# Binding a ketohydroxyglutarate aldolase with an antibody Fv

The target is ketohydroxyglutarate aldolase from Ornithinimicrobium cerasi, possibly a single domain of it.

Target sequence: MTSRRVTVTVDDGHVDAVLDVAAELARRGMTVESVLQALGIVTGTADHPEELRDVPGVLSVDAEQDVRLAPPGADVQAAEVSPDG

Starting Fv, numbered sequentially along each chain: VH: DVQLQESGPSLVKPSQTLSLTCSVTGDSDSSVSDSWIRKFPGNRLEYMGFVPSSSNAHYNPSLKSRISITRDTSKNQYYLDLNSVTTEDTATYYCANDRATYWGQGTLVTVSA VL: DIVLTQSPATLSVTPGNSVSLSCRASQSVIFLLHWYQQKSHESPRLLIKYASSLLSGIPSRFSGSGSGTDFTLSINSVETEDFGMYFCQQDYTPIETFGGGTKLEIK

Predicted complex (target, then binder):
């Protein structure tokens, strides 16, 4: 199973609160890659993003979908070969 | 402030279950997660597991299948059970809050025939 | 699993001198690295959280630095009450791990 990239928004901009939330996210299975304290944002990856929403202080959890590159035969053309899903 | 206190037997025979209780008191009214950590002879610390306030316990894989951490929120008590102990489980056992900011006094448990 | 390697294992120091204790992680823990002190017959006491944030009530002679994989605890002008064990601990993974400890002893 591929981990999904997630962006977690923290509901309080207090410096210690954001770090505390990041630590709890990590304990709940998030691989934390960055903490943007001034913005209240924690980014990383998680196998089970839905479990992160219960962490105290979390305002939202936004998980990205996997993005596949166009097949080599469909090389990135400006035409309608843009098969983004 | 939060205060934690471990209680239970100090001597357990091999193959038995080690059972300890963590009693939590203090100003905090929060449903605090409980953690168990042990310190072996020779000063090595091992995180055993924790039980969050709202979900299932998480256990160190090295203790998987032998460990159970449960709670009674009405008593502010948490319970550690470690099955099938051997002399290698001799250690000082601590309970702590989920971020290990507050620790109990620790209780030495000796596993000996 | 994240292994925390502390060095040296034992550090002998004369009170008044300054020391630095090292903790190296086998992979990045960003800044989710904490330092504990444990004196004989006492429970561990949290000194520093998140690599560098000194807890309230801890003397200012203690400080922490580092990020990623390399972390340092520094004690300026060691006092006799500072002797004991020092452990680093990470909570970057669901099951936290501790370093093997550094014993700070009187020279």
């Amino acid at each position: 199973m591929t981990s999904r990239r997630v962006t977690v928004t923290v509901d309080d901009g207090h410096v210690d609160a954001v770090l505390d939330v990041a630590a709890e996210l990590a304990r709940r299975g998030m691989t934390v890659e960055s903490v943007l304290q001034a913005l209240g944002i924690v980014t990383g990856t998680a196998d089970h993003p839905e479990e992160l929403r219960d962490v105290p202080g979390v305002l939202s959890v936004d998980a990205e979908q996997d993005v596949r590159l166009a097949p080599p035969g469909a090389d990135v053309q400006a035409a309608e070969v843009s098969p983004d899903g | 402030d939060v205060q934690l206190q471990e209680s239970g037997p100090s001597l357990v025979k091999p193959s038995q279950t080690l059972s300890l209780t963590c009693s939590v008191t203090g100003d905090s009214d929060s449903s605090v997660s409980d953690s168990w950590i042990r310190k072996f002879p020779g000063n090595r610390l091992e995180y055993m597991g924790f039980v969050p306030s709202s979900s299932n316990a998480h256990y160190n894989p090295s203790l998987k299948s032998r460990i159970s951490i449960t709670r009674d929120t009405s008593k502010n008590q948490y319970y550690l059970d470690l099955n099938s102990v051997t002399t290698e489980d001799t250690a000082t056992y601590y309970c702590a809050n989920d971020r290990a900011t507050y620790w109990g006094q620790g209780t030495l448990v000796t596993v000996s025939a | 699993d994240i292994v925390l390697t502390q060095s040296p294992a034992t550090l002998s120091v004369t009170p008044g001198n300054s020391v630095s204790l090292s903790c190296r992680a086998s992979q990045s823990v960003i800044f989710l690295l904490h330092w504990y002190q444990q004196k004989s017959h006492e429970s561990p006491r949290l000194l520093i959280k998140y690599a560098s944030s000194l807890l309230s009530g801890i003397p200012s002679r203690f400080s922490g630095s580092g990020s990623g994989t390399d972390f340092t605890l520094s004690i300026n002008s060691v006092e006799t009450e500072d002797f004991g064990m020092y452990f680093c601990q990470q909570d970057y993974t669901p099951i936290e791990t501790f370093g093997g400890g550094t014993k700070l002893e009187i020279k």

Every structure and every effect on binding described here is a computed prediction, not a measurement.

## Round 1: Light-chain Ile30 to Leu

The first swap is light-chain Ile30 to Leu, in CDR-L1, where the isoleucine rests against the target's Val32. The variant ranks level with the starting design, which remains the incumbent.

Leucine keeps the contact, and elsewhere light-chain Lys49 gains a salt bridge to the target's Asp20. Val32 seems content with either aliphatic shape.

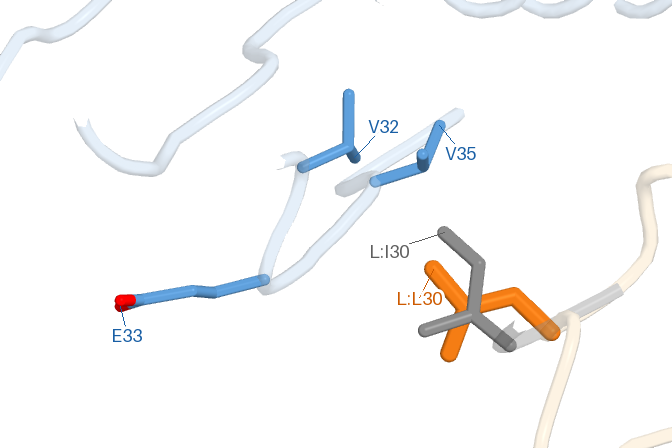
Light-chain Ile30 to Leu, with the old side chain in gray, the new one in orange and the target's Val32, Glu33 and Val35 in blue. Here and below, any dashes link polar atoms that lie close in one sampled model; the text goes by what most predictions agree on, which may be fewer bonds.

## Round 2: Light-chain Glu96 to Asp

In CDR-L3, light-chain Glu96 forms a salt bridge with Arg27 on the target's helix. Swapping it for Asp makes no appreciable difference to the ranking, and Glu stays.

Aspartate forms the same bridge. The long, flexible arginine can probably meet a carboxylate at either distance.

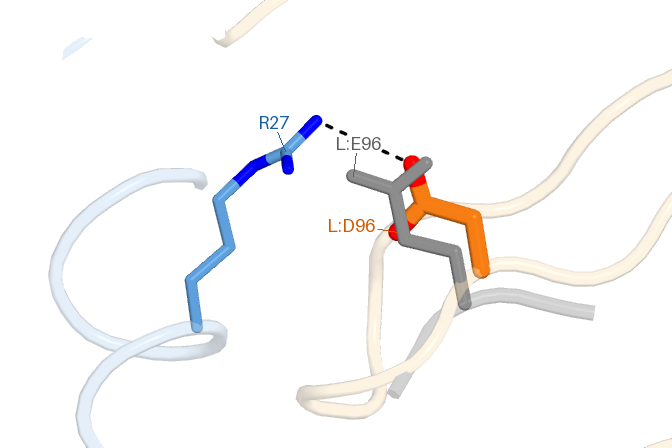
Light-chain Glu96 to Asp, shown with the target's Arg27.

## Round 3: Light-chain Phe31 to Ile

This round takes light-chain Phe31 to Ile, replacing a CDR-L1 ring that lies against the target's Leu19 and Val35. The result scores about even with the incumbent and is not kept.

Isoleucine still meets Leu19 but no longer reaches Val35. A smaller hydrophobic group apparently covers enough of this patch.

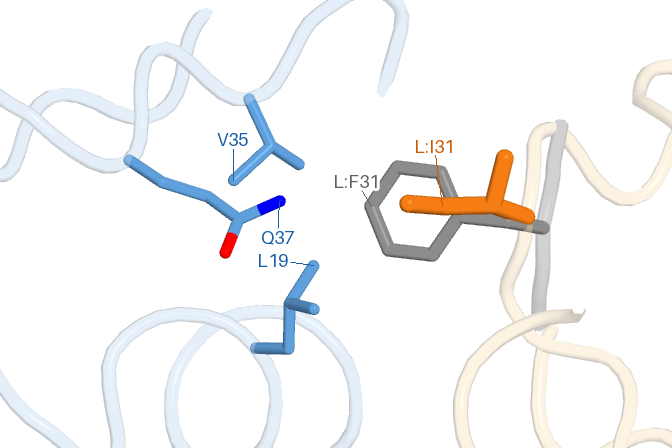
Light-chain Phe31 to Ile, beside the target's Leu19, Val35 and Gln37.

## Round 4: Light-chain Lys49 to Leu

Light-chain Lys49, a framework residue that only grazes the target's Asp20, becomes Leu. The swap is predicted to weaken binding, so lysine is retained.

No reliable placement emerges for the variant, leaving its contacts unknown. A plausible reason for the loss is that lysine complements the aspartate's charge even without close contact, whereas leucine offers a carboxylate nothing.

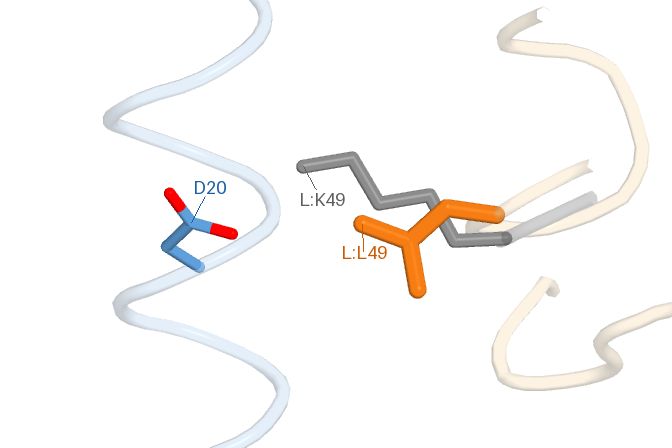
Light-chain Lys49 to Leu, with the target's Asp20.

## Round 5: Heavy-chain Asp98 to Tyr

Heavy-chain Asp98 in CDR-H3 sits near the like-charged Glu24 of the target and shares a backbone hydrogen bond with the target's Arg27. With Asp98 changed to Tyr, the design ranks much as before, and the incumbent stands.

The pose shifts, and tyrosine merely brushes Arg27. Heavy-chain Arg99 gives up its packing and backbone hydrogen bond with the target's Asp20 and leans against Arg27, positive beside positive. Heavy-chain Phe50 loses its contact with Arg27, while light-chain Phe31 picks up the target's Ala22. Any relief from removing the acid may be spent on accommodating the large ring.

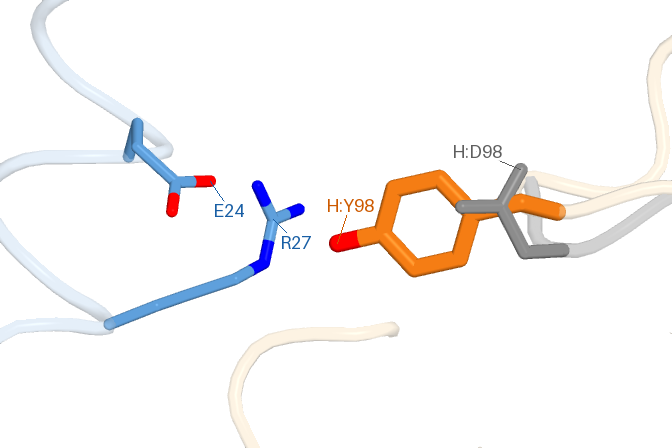
Heavy-chain Asp98 to Tyr near the target's Glu24 and Arg27, with the old binder laid onto the new pose.

## Round 6: Light-chain Tyr50 to Arg

The swap here is light-chain Tyr50 to Arg, in CDR-L2. The tyrosine lies across the target's Leu19 and Asp20, hydrogen bonds to the backbone of both, and also bonds to the Asp20 side chain. The arginine variant scores below the incumbent and is dropped.

Its position on the target is uncertain. Although arginine could in principle pair with Asp20, a flexible cation probably cannot replace a rigid ring that both covers the helix and presents a hydroxyl to it.

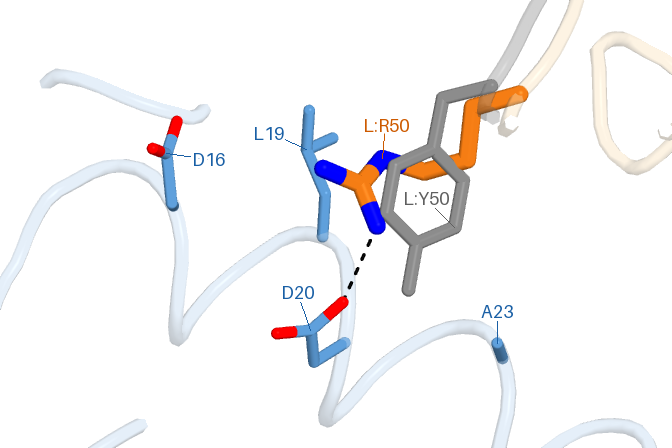
Light-chain Tyr50 to Arg, among the target's Asp16, Leu19, Asp20 and Ala23.

## Round 7: Light-chain Tyr50 to Asn

The same light-chain Tyr50, with its packing and hydrogen bonds at the target's Leu19 and Asp20, now goes to Asn. This design ranks worse, and tyrosine stays.

Again the complex has no dependable arrangement. Asparagine can hydrogen bond but is short and offers little nonpolar surface. Together, the two swaps suggest that polarity alone cannot substitute for tyrosine's shape and reach.

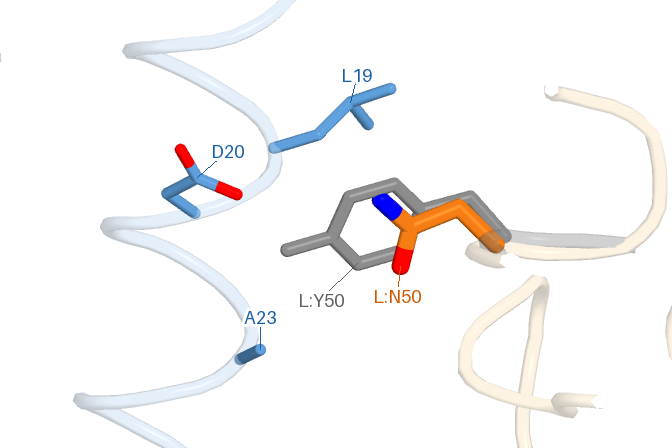
Light-chain Tyr50 to Asn, with the variant laid onto the earlier design's pose beside the target's Leu19, Asp20 and Ala23.

## Round 8: Light-chain Thr93 to Gln

Light-chain Thr93 in CDR-L3 makes only glancing contact with the target's Ala26. Exchanging it for Gln leaves predicted binding essentially unchanged, and the swap is not adopted.

Glutamine finds no lasting partner on the target. At the rim of the interface, one neutral polar residue seems to serve about as well as the other.

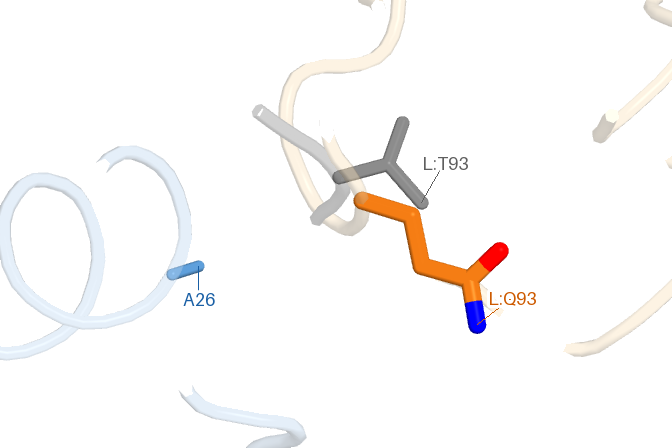
Light-chain Thr93 to Gln, next to the target's Ala26.

## Round 9: Heavy-chain Arg99 to Pro

In CDR-H3, heavy-chain Arg99 engages the target's Asp20 through a salt bridge, packing and a hydrogen bond to its backbone. Swapped to Pro, it gives a design that ranks alongside the incumbent without displacing it.

The variant cannot be placed with any certainty, and the contacts do not explain the tie. Proline cannot form the salt bridge, so that bridge may matter less than it appears to.

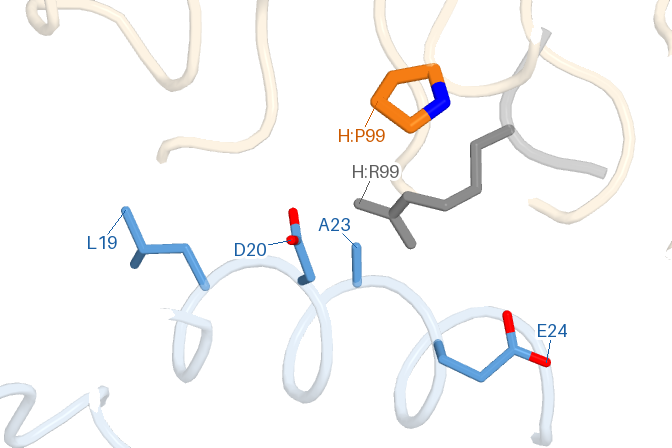
Heavy-chain Arg99 to Pro, shown with the target's Leu19, Asp20, Ala23 and Glu24.

## Round 10: Heavy-chain Ser33 to Pro

Heavy-chain Ser33, in CDR-H1, has no consistent contact with the target, and the swap replaces it with Pro. The variant scores above the incumbent and takes its place.

Proline makes no steady contact either, but its surroundings change. Heavy-chain Asp34 gains a salt bridge to the target's Arg27, and heavy-chain Asp98 is no longer close to the target's Glu24. Heavy-chain Arg99 loses its hydrogen bond to the backbone of the target's Asp20 and settles against the target's Ala23 and Arg27. The benefit is probably indirect: proline restricts the backbone and may hold the neighboring aspartate toward Arg27.

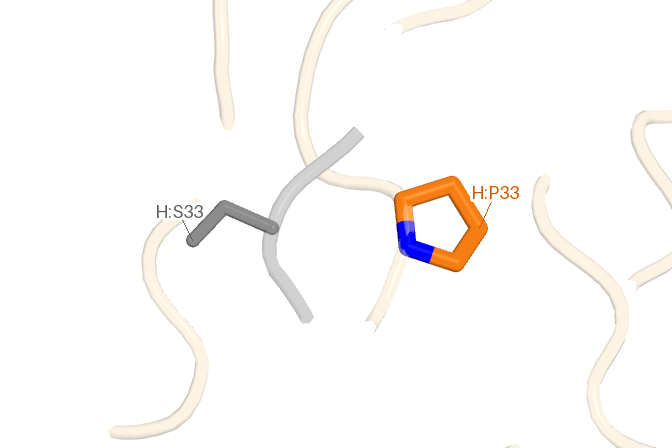
Heavy-chain Ser33 to Pro, with no target residue close enough to be drawn.

## Round 11: Heavy-chain Asp34 to His

On the Pro33 background, heavy-chain Asp34 to His alters the CDR-H1 residue now bridging to the target's Arg27. The variant ranks worse than the incumbent, which keeps its aspartate.

Histidine holds no steady contact with the target. Lacking a negative charge, it cannot replace the salt bridge, which supports the idea that this pairing contributes to the gain from Pro33.

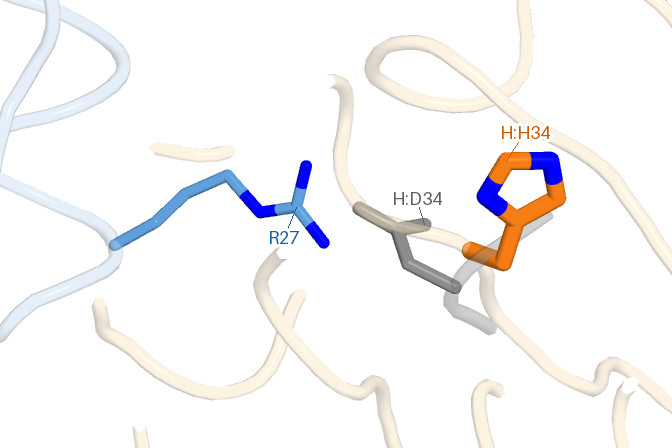
Heavy-chain Asp34 to His, with the target's Arg27.

## Round 12: Light-chain Thr93 to Glu

Light-chain Thr93, still just skimming the target's Ala26, is changed to Glu. Binding is predicted to weaken, and threonine remains.

Glutamate touches Ala26 just as lightly, so the contacts do not account for the drop. Since the similarly sized glutamine was tolerated, albeit before Pro33, an unpaired negative charge is a likelier cause than bulk.

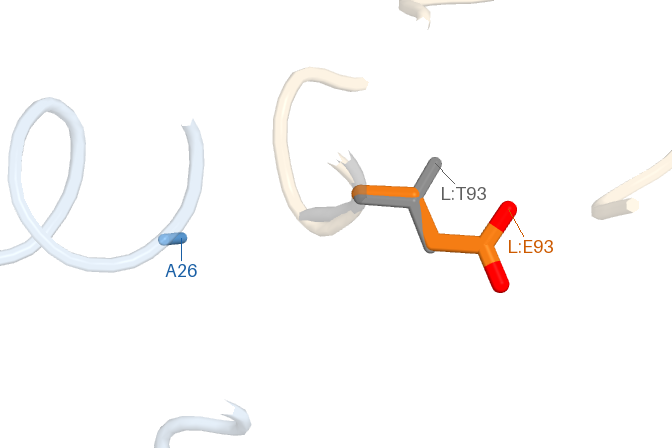
Light-chain Thr93 to Glu, beside the target's Ala26.

## Round 13: Heavy-chain Pro52 to Leu

In the incumbent, heavy-chain Pro52 of CDR-H2 nestles against the target's Arg28. Replacing it with Leu yields a design that scores below the incumbent and is set aside.

No trustworthy pose is available for inspection. Leucine is larger and frees the backbone, so it may disturb a loop shape that proline maintains.

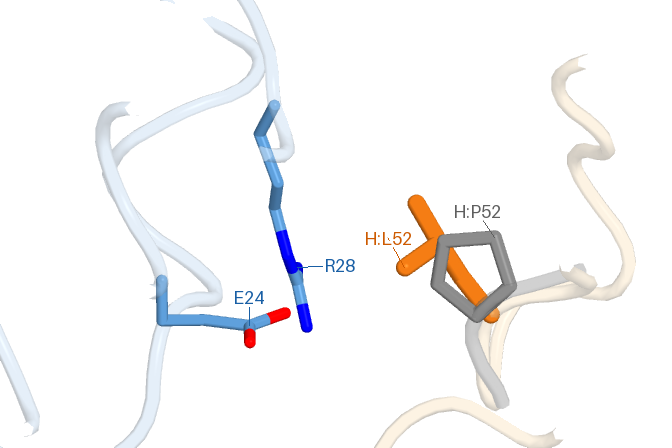
Heavy-chain Pro52 to Leu, near the target's Glu24 and Arg28.

## Round 14: Heavy-chain Asp98 to Ala

Since the arrival of Pro33, heavy-chain Asp98 has had no persistent contact with the target. This round swaps it for Ala. The design ranks far better and becomes the incumbent, carrying both Pro33 and Ala98.

Alanine only lightly touches the target's Glu24 and Arg27, and heavy-chain Arg99 stops pressing against Arg27. Such faint new contacts hardly explain so large a gain. More likely, the swap removes an unpaired charge from the neighborhood of Glu24 and eases the crowding of like-charged arginines. Tyrosine also removed the acid, on the starting background, but brought bulk and a shifted pose, which may be why it gained nothing.

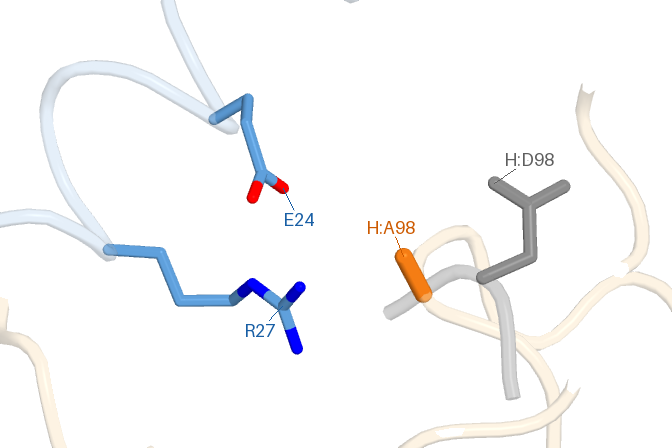
Heavy-chain Asp98 to Ala, with the target's Glu24 and Arg27.

## Round 15: Heavy-chain Pro52 to Phe

Heavy-chain Pro52, which continues to rest on the target's Arg28, is swapped for Phe. The variant scores far below the incumbent, so proline is kept.

Phenylalanine also lies against Arg28, so a lost contact is not the explanation. As with leucine, the likely cost is added bulk or the loss of proline's backbone constraint.

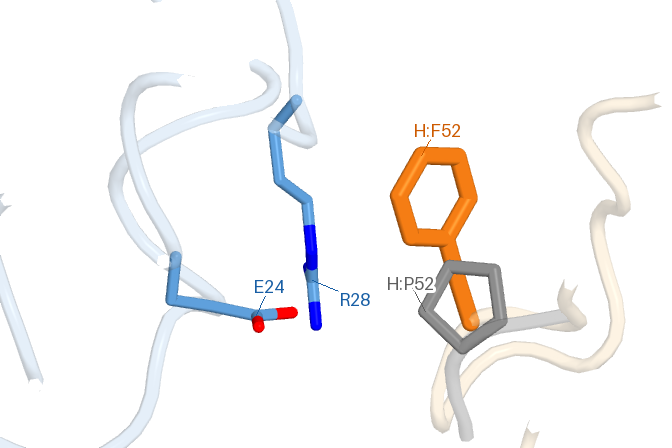
Heavy-chain Pro52 to Phe, alongside the target's Glu24 and Arg28.

## The resulting design

The best design is the incumbent from round 14, with heavy-chain Ser33 to Pro and Asp98 to Ala and an unchanged light chain. It ranks far better than the start, though its predicted interface is only moderately certain.

Final Fv: VH: DVQLQESGPSLVKPSQTLSLTCSVTGDSDSSVPDSWIRKFPGNRLEYMGFVPSSSNAHYNPSLKSRISITRDTSKNQYYLDLNSVTTEDTATYYCANARATYWGQGTLVTVSA VL: DIVLTQSPATLSVTPGNSVSLSCRASQSVIFLLHWYQQKSHESPRLLIKYASSLLSGIPSRFSGSGSGTDFTLSINSVETEDFGMYFCQQDYTPIETFGGGTKLEIK

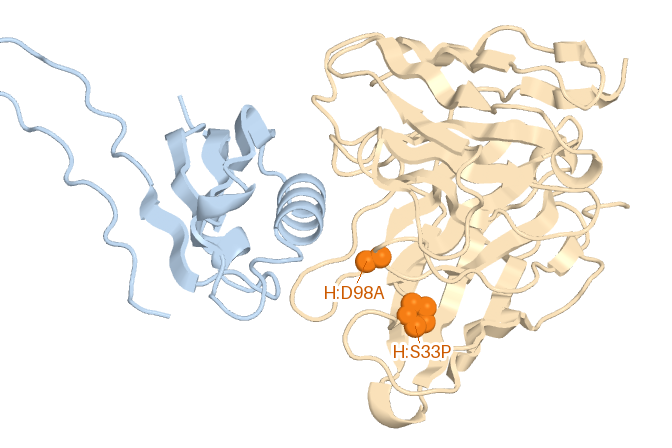
The whole final complex, with the target in pale blue, the binder in pale orange and the side chains that differ from the start as orange spheres.

## What this target wants

The predictions favor a binder that grips the target's helix from Leu19 to Arg28. The target's Arg27 is the hub. It takes a salt bridge from heavy-chain Asp34, hydrogen bonds from heavy-chain Ser35 and Tyr47, and packing from heavy-chain Phe50 and light-chain Pro94. An acid is preferred at heavy-chain 34, even with the target's Glu24 nearby. The starting bridge from light-chain Glu96 is absent from the final model. Next along the helix, the target's Arg28 meets heavy-chain Pro52 and hydrogen bonds with heavy-chain Ser54.

Around the target's Leu19, Asp20 and Ala23, the predictions favor tyrosine at light-chain 50 and lysine at light-chain 49, which ends up bridging to Asp20. Heavy-chain Arg99 also lies against Asp20 but seems less critical. Light-chain 30 and 31 cover the target's Val32, Leu19 and Val35, and each tolerates the alternative hydrophobic residue tried. Light-chain Leu32 rests on the target's Ala23, and light-chain Tyr92 bonds to the backbone of the target's Val32.

The predicted gains come from positions that hardly touch the target: a proline at heavy-chain 33 and a small, uncharged residue at heavy-chain 98. The predictions argue against acids without a partner, as at heavy-chain 98 and light-chain 93, against larger side chains in place of heavy-chain Pro52, and against trading light-chain Tyr50 for a polar residue without its ring.